# Recognizing a DUF5776 domain with a nanobody

A surface that mixes small hydrophobic side chains, exposed backbone and scattered charges poses a problem of fit: a partner must cover the nonpolar patches while satisfying the polar groups between them. Here that surface belongs to a DUF5776 domain-containing protein from Levilactobacillus parabrevis, and the partner is a 121-residue nanobody.

Target sequence: MTYVYTKNVATTFKPFMIYAKQGLYRYSRPTFKKNQRLAYVKHQPRIKAQTFKVVGTAQSTKGRTRYLLADGSYVTARANFVANLYWQGKDYQKLRVINPKGTYEYKQPTFNKTKRATYLKKGTVVKVKRLVRHGYMTRYQLTNGHYLTGNKQWVSVK

Starting nanobody: QVQLVESGGGLVQAGGSLRLSCTASGYTSGITLMAWYRQAPGKERELVAAINKWGHIIYADSVKGRFTISRDNTKNTVSLQMDSLKPEDTAVYYCNAFVHYGPSSPGPDFWGQGTQVTVSS

A model of the two together, with the target as the first chain:
């Protein structure tokens, strides 16, 4: 039997952001024993929820996937406990600003202060043209050509 | 700031061994995760191995059983023992360190300059 490797195919883990949907513990190992607890992350509403950068995965002894965070700790990967921080849908029609501070539209997908355009107060609804990615962050190009964050703490899908 | 210096790369025949070393300096007390990544020409950078500050280790499936990561906390050094090397392991190997993730900032990470590993047939 000849075993053929494809030299140009790489499997890479791409980091992403999550937020805590419920109370959860951070652990030193993926086995989640009491003596491995590092800290409790209390439940908070989505706008205020703790966020984490996921940099890898590991399996528990029972085969459950755990998220390795940038600080070296592990959390559950269960969808009722954590979710991607950014909206991922390609076909959304409208977004609503939900953060009490409001947010800005930007002239480009890379968000910096010199590229800020229209300020949007809480409750503002905008029409979406298409999804654009910027690393692990999603941006939504609006029908006016500006870009809005896909961050679930700042906007909701209408 | 954390500075990372890698050493130990080079040219080796298939089946041979190399030991990479990475020494951290600067704000090392904040490091919670250290890792080795590699990047072959035309490929994306991929995780090879990581070790957290509590000693838990993960490996990429492609290197399990052949590579061993270890850490010496007294010297702020992480090492990668690479045995049974294959031509497919040819890449630039990078040391990476994560500093404690703060609530107001995405946790910064730091990279070494990289060290070339070339495995000939």
């Amino acid at each position: 039997m000849t075993y053929v490797y494809t030299k140009n195919v790489a499997t890479t883990f791409k980091p992403f952001m999550i937020y805590a949907k419920q109370g959860l513990y951070r652990y030193s190992r993926p086995t989640f024993k009491k003596n491995q607890r590092l800290a409790y992350v209390k439940h908070q509403p989505r706008i205020k929820a703790q966020t984490f950068k996921v940099v890898g995965t590991a399996q528990s002894t029972k085969g459950r996937t755990r998220y390795l965070l940038a600080d070296g700790s592990y959390v559950t990967a269960r969808a009722n406990f954590v979710a991607n921080l950014y909206w991922q849908g390609k076909d959304y029609q409208k977004l609503r600003v939900i953060n009490p501070k409001g947010t800005y539209e930007y002239k480009q997908p890379t968000f910096n202060k010199t590229k800020r355009a229209t300020y949007l107060k809480k409750g503002t609804v905008v029409k979406v043209k298409r999804l654009v990615r910027h690393g692990y962050m999603t941006r939504y190009q609006l029908t006016n050509g500006h870009y809005l964050t896909g961050n679930k703490q700042w906007v909701s899908v209408k | 700031q954390v500075q990372l210096v890698e050493s130990g790369g080079g040219l080796v025949q298939a089946g041979g061994s190399l030991r990479l070393s990475c020494t951290a300096s600067g704000y090392t007390s904040g490091i919670t995760l250290m890792a080795w990544y590699r990047q072959a020409p035309g490929k994306e950078r991929e995780l090879v191995a990581a070790i957290n500050k509590w000693g838990h280790i993960i490996y990429a499936d492609s290197v399990k059983g052949r590579f061993t990561i270890s850490r010496d906390n007294t010297k702020n050094t992480v090492s990668l023992q690479m045995d049974s090397l294959k031509p497919e392991d040819t890449a630039v190997y990078y040391c990476n360190a994560f500093v404690h993730y703060g609530p107001s900032s995405p946790g910064p990470d730091f990279w070494g300059q990289g060290t070339q590993v070339t495995v000939s047939s």

Every structure and every effect on binding described here comes from computational prediction, not measurement. Numbering is sequential along each chain and follows no antibody convention. Substitutions are always in the binder, and each mutant is built from and compared with the reference, the best design so far.

## 1. W54L+G55P

In CDR2, W54 rests against target S28, L38, G72 and S73, and its backbone hydrogen-bonds to target R29, which G55 only grazes. Predicted binding by this mutant trails that of the reference by a wide margin.

No reliable pose emerges. Leucine offers less surface than tryptophan, and proline restricts the backbone, so either could unsettle the loop.

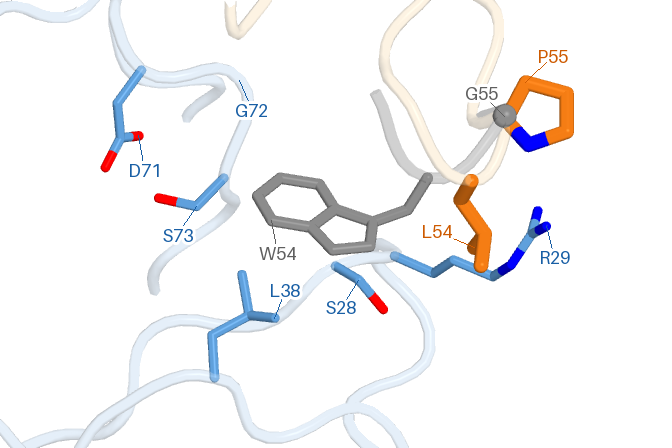
W54L+G55P laid onto the reference pose near target S28, R29, L38 and G72, with old side chains gray, new ones orange and target residues blue. The close-ups each come from a single predicted structure, whose polar contacts are dashed; the text follows the consensus of the predictions, so the two can differ.

## 2. T32A+F98I

T32 in CDR1 touches target D71 and hydrogen-bonds to its backbone, while F98 in CDR3 lies against target V55 and A70. The pair is likely detrimental to binding, relative to the reference.

The mutant's placement is uncertain. Alanine lacks the hydroxyl and isoleucine is smaller than phenylalanine, so both polar and nonpolar contact may suffer.

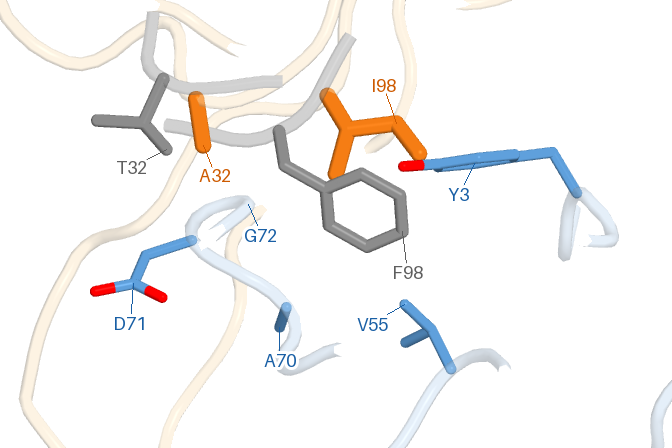
T32A+F98I beside target V55, A70 and D71.

## 3. L33Y+Y101F

L33 in CDR1 nestles against target L68 and G72, whereas Y101 in CDR3 has no lasting contact. These substitutions likely make the nanobody a much looser binder.

The model finds no dependable arrangement. Tyrosine may be too bulky for position 33, although an effect of the hydroxyl lost at 101 cannot be excluded.

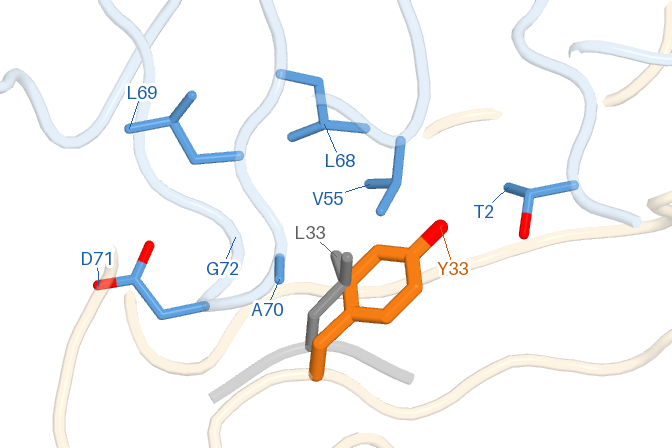
L33Y among target V55, L68 and G72.

## 4. G55N+F98I

G55 sits at the edge of target R29, and F98 covers target V55 and A70. The predicted grip of this mutant loosens.

The binder shifts. N55 still only brushes R29, I98 reaches A70 but not V55, and binder L33 loses target L68. Thinner coverage of this hydrophobic patch is a plausible cause, though either substitution could be responsible.

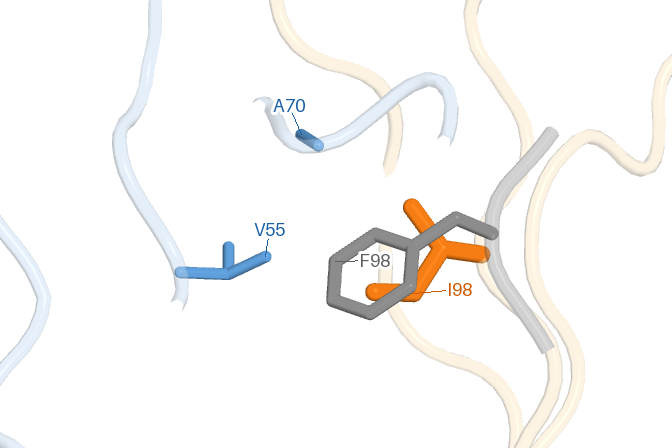
F98I beside target V55 and A70.

## 5. W54F+G55D

W54 spans target S28, L38, G72 and S73, with G55 just reaching target R29. Carrying these substitutions, the binder is expected to attach less firmly.

No pose can be trusted, so there is no evidence that the aspartate pairs with R29. The smaller ring may cover too little, or the loop may need the flexibility of glycine.

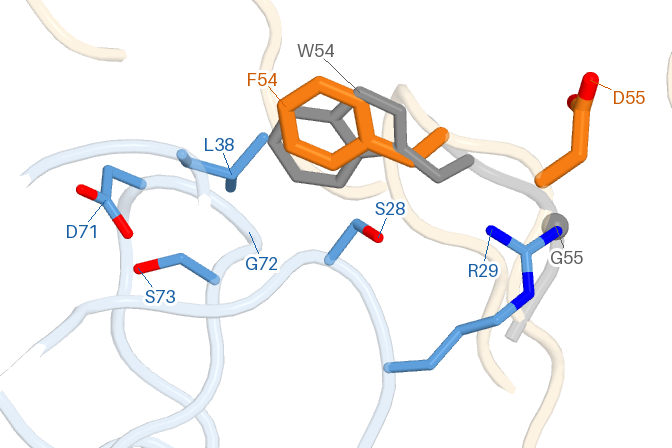
W54F+G55D near target S28, R29, L38 and S73.

## 6. L33I+I58R

L33 contacts target L68 and G72, while I58 in CDR2 skims target T57, A58, L68 and Y74. The combination is predicted to be unfavorable for binding.

I33 preserves the leucine's contacts, and R58 hydrogen-bonds to the backbone of target T57. That bond may not repay the cost of bringing a charge to a largely nonpolar spot.

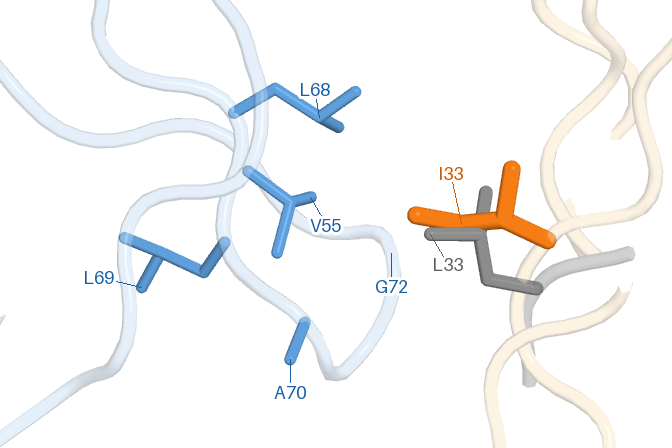
L33I beside target V55, L68 and G72.

## 7. L33I+F98R

L33 lies on target L68 and G72, and F98 on target V55 and A70. Predicted binding by this mutant surpasses that of the reference, and it becomes the new reference.

I33 keeps both partners and R98 leans on V55, as the long aliphatic stem of arginine allows. The pose shifts, and binder S104 gains a hydrogen bond to target Q50. The repositioning may explain the gain, but neither substitution can be credited alone.

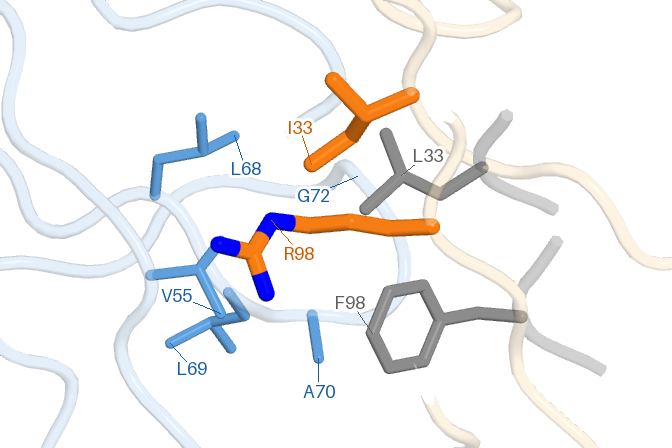
L33I+F98R near target V55, L68, A70 and G72.

## 8. S104G+D109Q

In CDR3, S104 hydrogen-bonds to target Q50, and D109 lightly touches target Y5 and T6. The pair is likely beneficial for binding, and both substitutions are carried forward.

G104 retains only a glancing contact with Q50 and Q109 has no steady partner, but binder R98 now reaches target A70. The local contacts do not explain the improvement; a more flexible loop may settle better. The bond to Q50 appears dispensable.

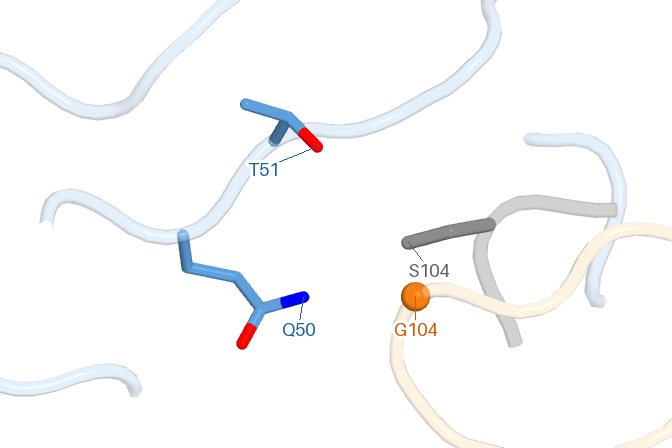
S104G beside target Q50 and T51.

## 9. H56Y+P106I

H56 in CDR2 sits against target R29, P30 and Y74 and hydrogen-bonds to Y74, while P106 in CDR3 touches target K53. These substitutions likely make the nanobody a looser binder.

Y56 keeps the packing without the hydrogen bond, and I106 gains a backbone bond to K53. Elsewhere, binder W54 loses its bond to R29 and binder I58 leaves target A58. The larger ring may displace CDR2, outweighing any gain in CDR3.

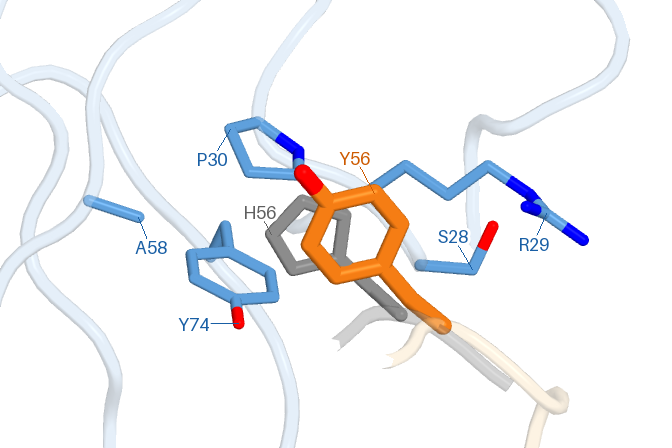
H56Y beside target R29, P30 and Y74.

## 10. W54Y+R98N

W54 covers target S28, L38, G72 and S73. R98 rests on target V55 and A70, close to the like charge of target K53. The modelled grip of this mutant loosens.

Y54 reproduces the tryptophan's contacts, but N98 keeps only V55. As the pose shifts, binder G107 gains a backbone bond to K53 and binder I58 loses target A58. Smaller side chains may bury too little surface, even with the charge repulsion removed.

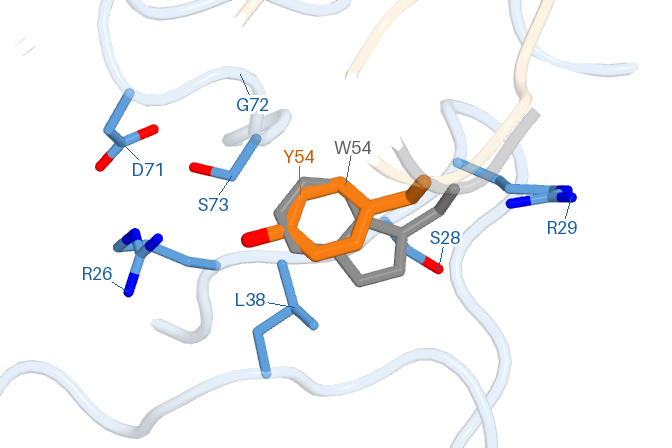
W54Y among target S28, R29, L38, G72 and S73.

## 11. T32K+G55S

T32 now hydrogen-bonds to the backbone of target A70 and touches target D71, while G55 grazes target R29. Carrying this pair, the binder is predicted to attach less firmly.

K32 touches D71 but forms no salt bridge and gives up the hydrogen bond. S55 adds no contact, and binder R98 loses A70. A short hydroxyl side chain seems better matched to this backbone than a long cation, though the serine may share the cost.

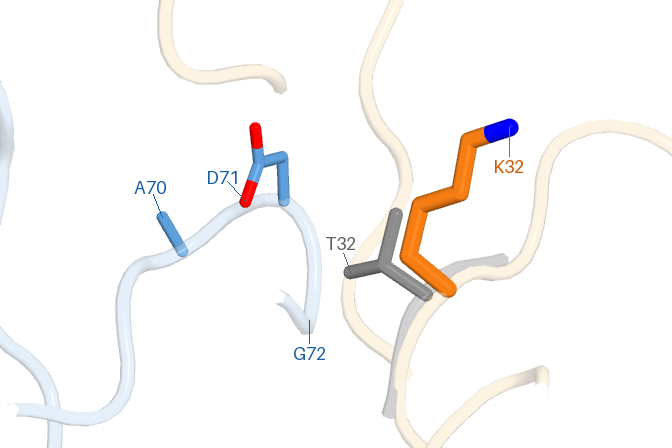
T32K beside target A70, D71 and G72.

## 12. H100Y+P106Y

In CDR3, H100 lies against target D71 and P106 against target K53. The pair is predicted to be favorable for binding, and this mutant becomes the reference.

Y100 covers A70 as well as D71. Y106 reaches target M17 and makes a backbone hydrogen bond to K53, while binder framework residue W111 gains target V9 and T11. I106 also made that bond, in a mutant that fared worse, so the added aromatic coverage may be what matters.

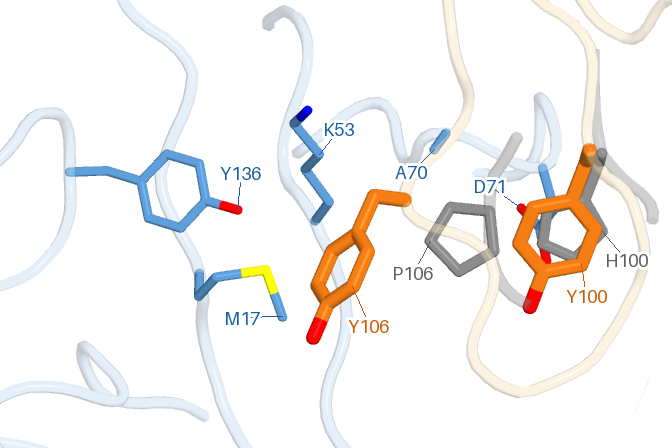
H100Y+P106Y near target M17, K53, A70 and D71, with the old binder laid onto the new pose.

## 13. R98E+P108S

R98 covers target V55 and A70 despite the nearby positive charge of target K53, and P108 has no persistent contact. Predicted binding by this mutant trails that of the reference.

E98 touches only A70, with no salt bridge to K53, and S108 remains unengaged. The pose shifts: binder E44 loses target T11 and its salt bridge to target K14, and binder W111 loses target V9. Reach may matter more than charge matching at 98, although removing the proline could also reshape the loop.

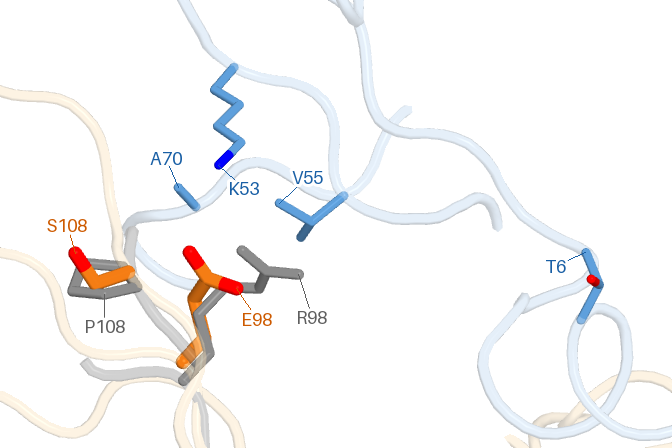
R98E+P108S near target T6, K53, V55 and A70.

## 14. I58N+Y100W

Binder I58 rests on target A58, and Y100 on target A70 and D71. The pair is likely highly detrimental to binding.

The prediction yields no credible pose. Asparagine puts a polar amide where a hydrocarbon fitted, and tryptophan may overfill the space that tyrosine occupied.

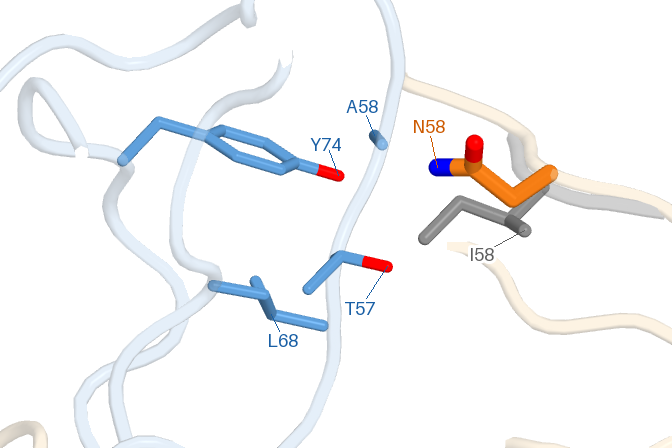
I58N laid onto the reference pose near target T57, A58, L68 and Y74.

## 15. N52E+P108T

N52 in CDR2 touches target G72 and hydrogen-bonds to the backbone of target S28 and G72, whereas P108 has no regular partner. These substitutions likely make the nanobody a far looser binder.

The complex is left without a well-defined pose. Glutamate is longer, charged and unable to donate hydrogen bonds as an amide does, so it probably disrupts this backbone recognition. The threonine's share is unknown.

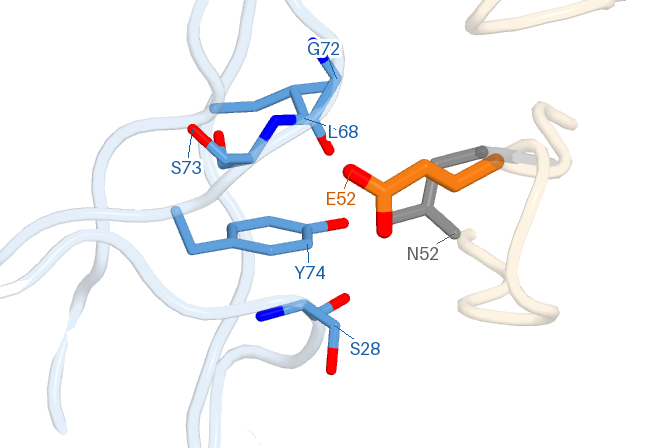
N52E laid onto the reference pose near target S28, G72, S73 and Y74.

## 16. I33P+I58S

I33 contacts target L68 and G72, and binder I58 contacts target A58. The predicted grip of this mutant loosens sharply.

No convincing pose results. Both substitutions remove branched hydrocarbon from the same region, and proline may also distort the end of CDR1.

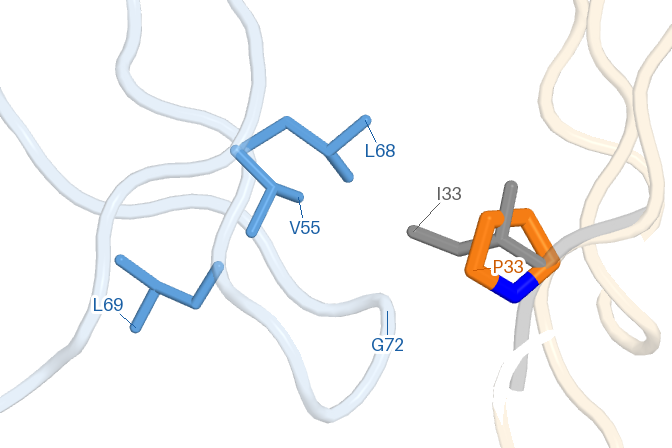
I33P laid onto the reference pose near target V55, L68 and G72.

## What the target asks of a binder

The best design is mutant 12, carrying L33I+F98R+H100Y+S104G+P106Y+D109Q. Its modelled interface is confident, and it is predicted to bind far better than the starting nanobody.

Final nanobody: QVQLVESGGGLVQAGGSLRLSCTASGYTSGITIMAWYRQAPGKERELVAAINKWGHIIYADSVKGRFTISRDNTKNTVSLQMDSLKPEDTAVYYCNARVYYGPGSYGPQFWGQGTQVTVSS

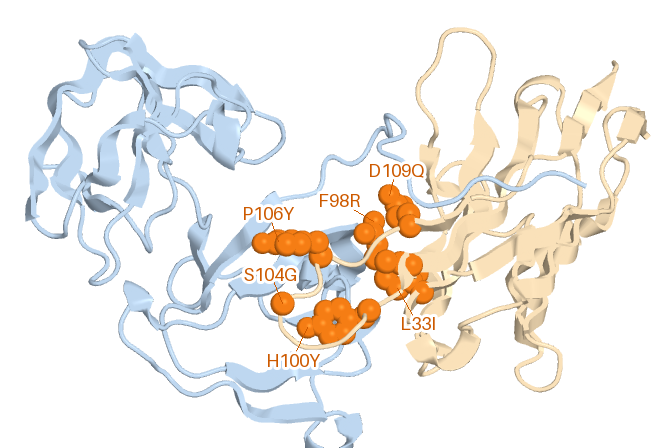
The final complex, with the target pale blue, the binder pale orange and side chains that differ from the start as orange spheres.

Because substitutions come in pairs, preferences at single positions remain inferences. The predictions favor a binder centered on the target's stretch from L68 to Y74. Small polar side chains, T32 and N52, bond to the target's backbone, and aliphatic I33 and I58 cover target L68 and A58. W54 supplies a broad ring next to a flexible G55, and H56 both contacts and hydrogen-bonds to target Y74.

In CDR3, the predictions favor a long side chain at 98 that spans target V55 and A70, with tyrosines at 100 and 106 covering target A70, D71 and M17. The framework extends the interface: binder E44 pairs with target K14, R45 makes backbone bonds to target A10 and T12, and W111 lies on target V9 and T11.

The predictions disfavor mutants that shrink the ring at 54, replace G55, put tyrosine or proline at 33, make 58 polar, or trade the hydrogen-bonding groups at 32, 52 and 56 for other chemistry. Placing an opposite charge near a target charge brings no predicted gain in these mutants; fit and backbone hydrogen bonds appear to count for more.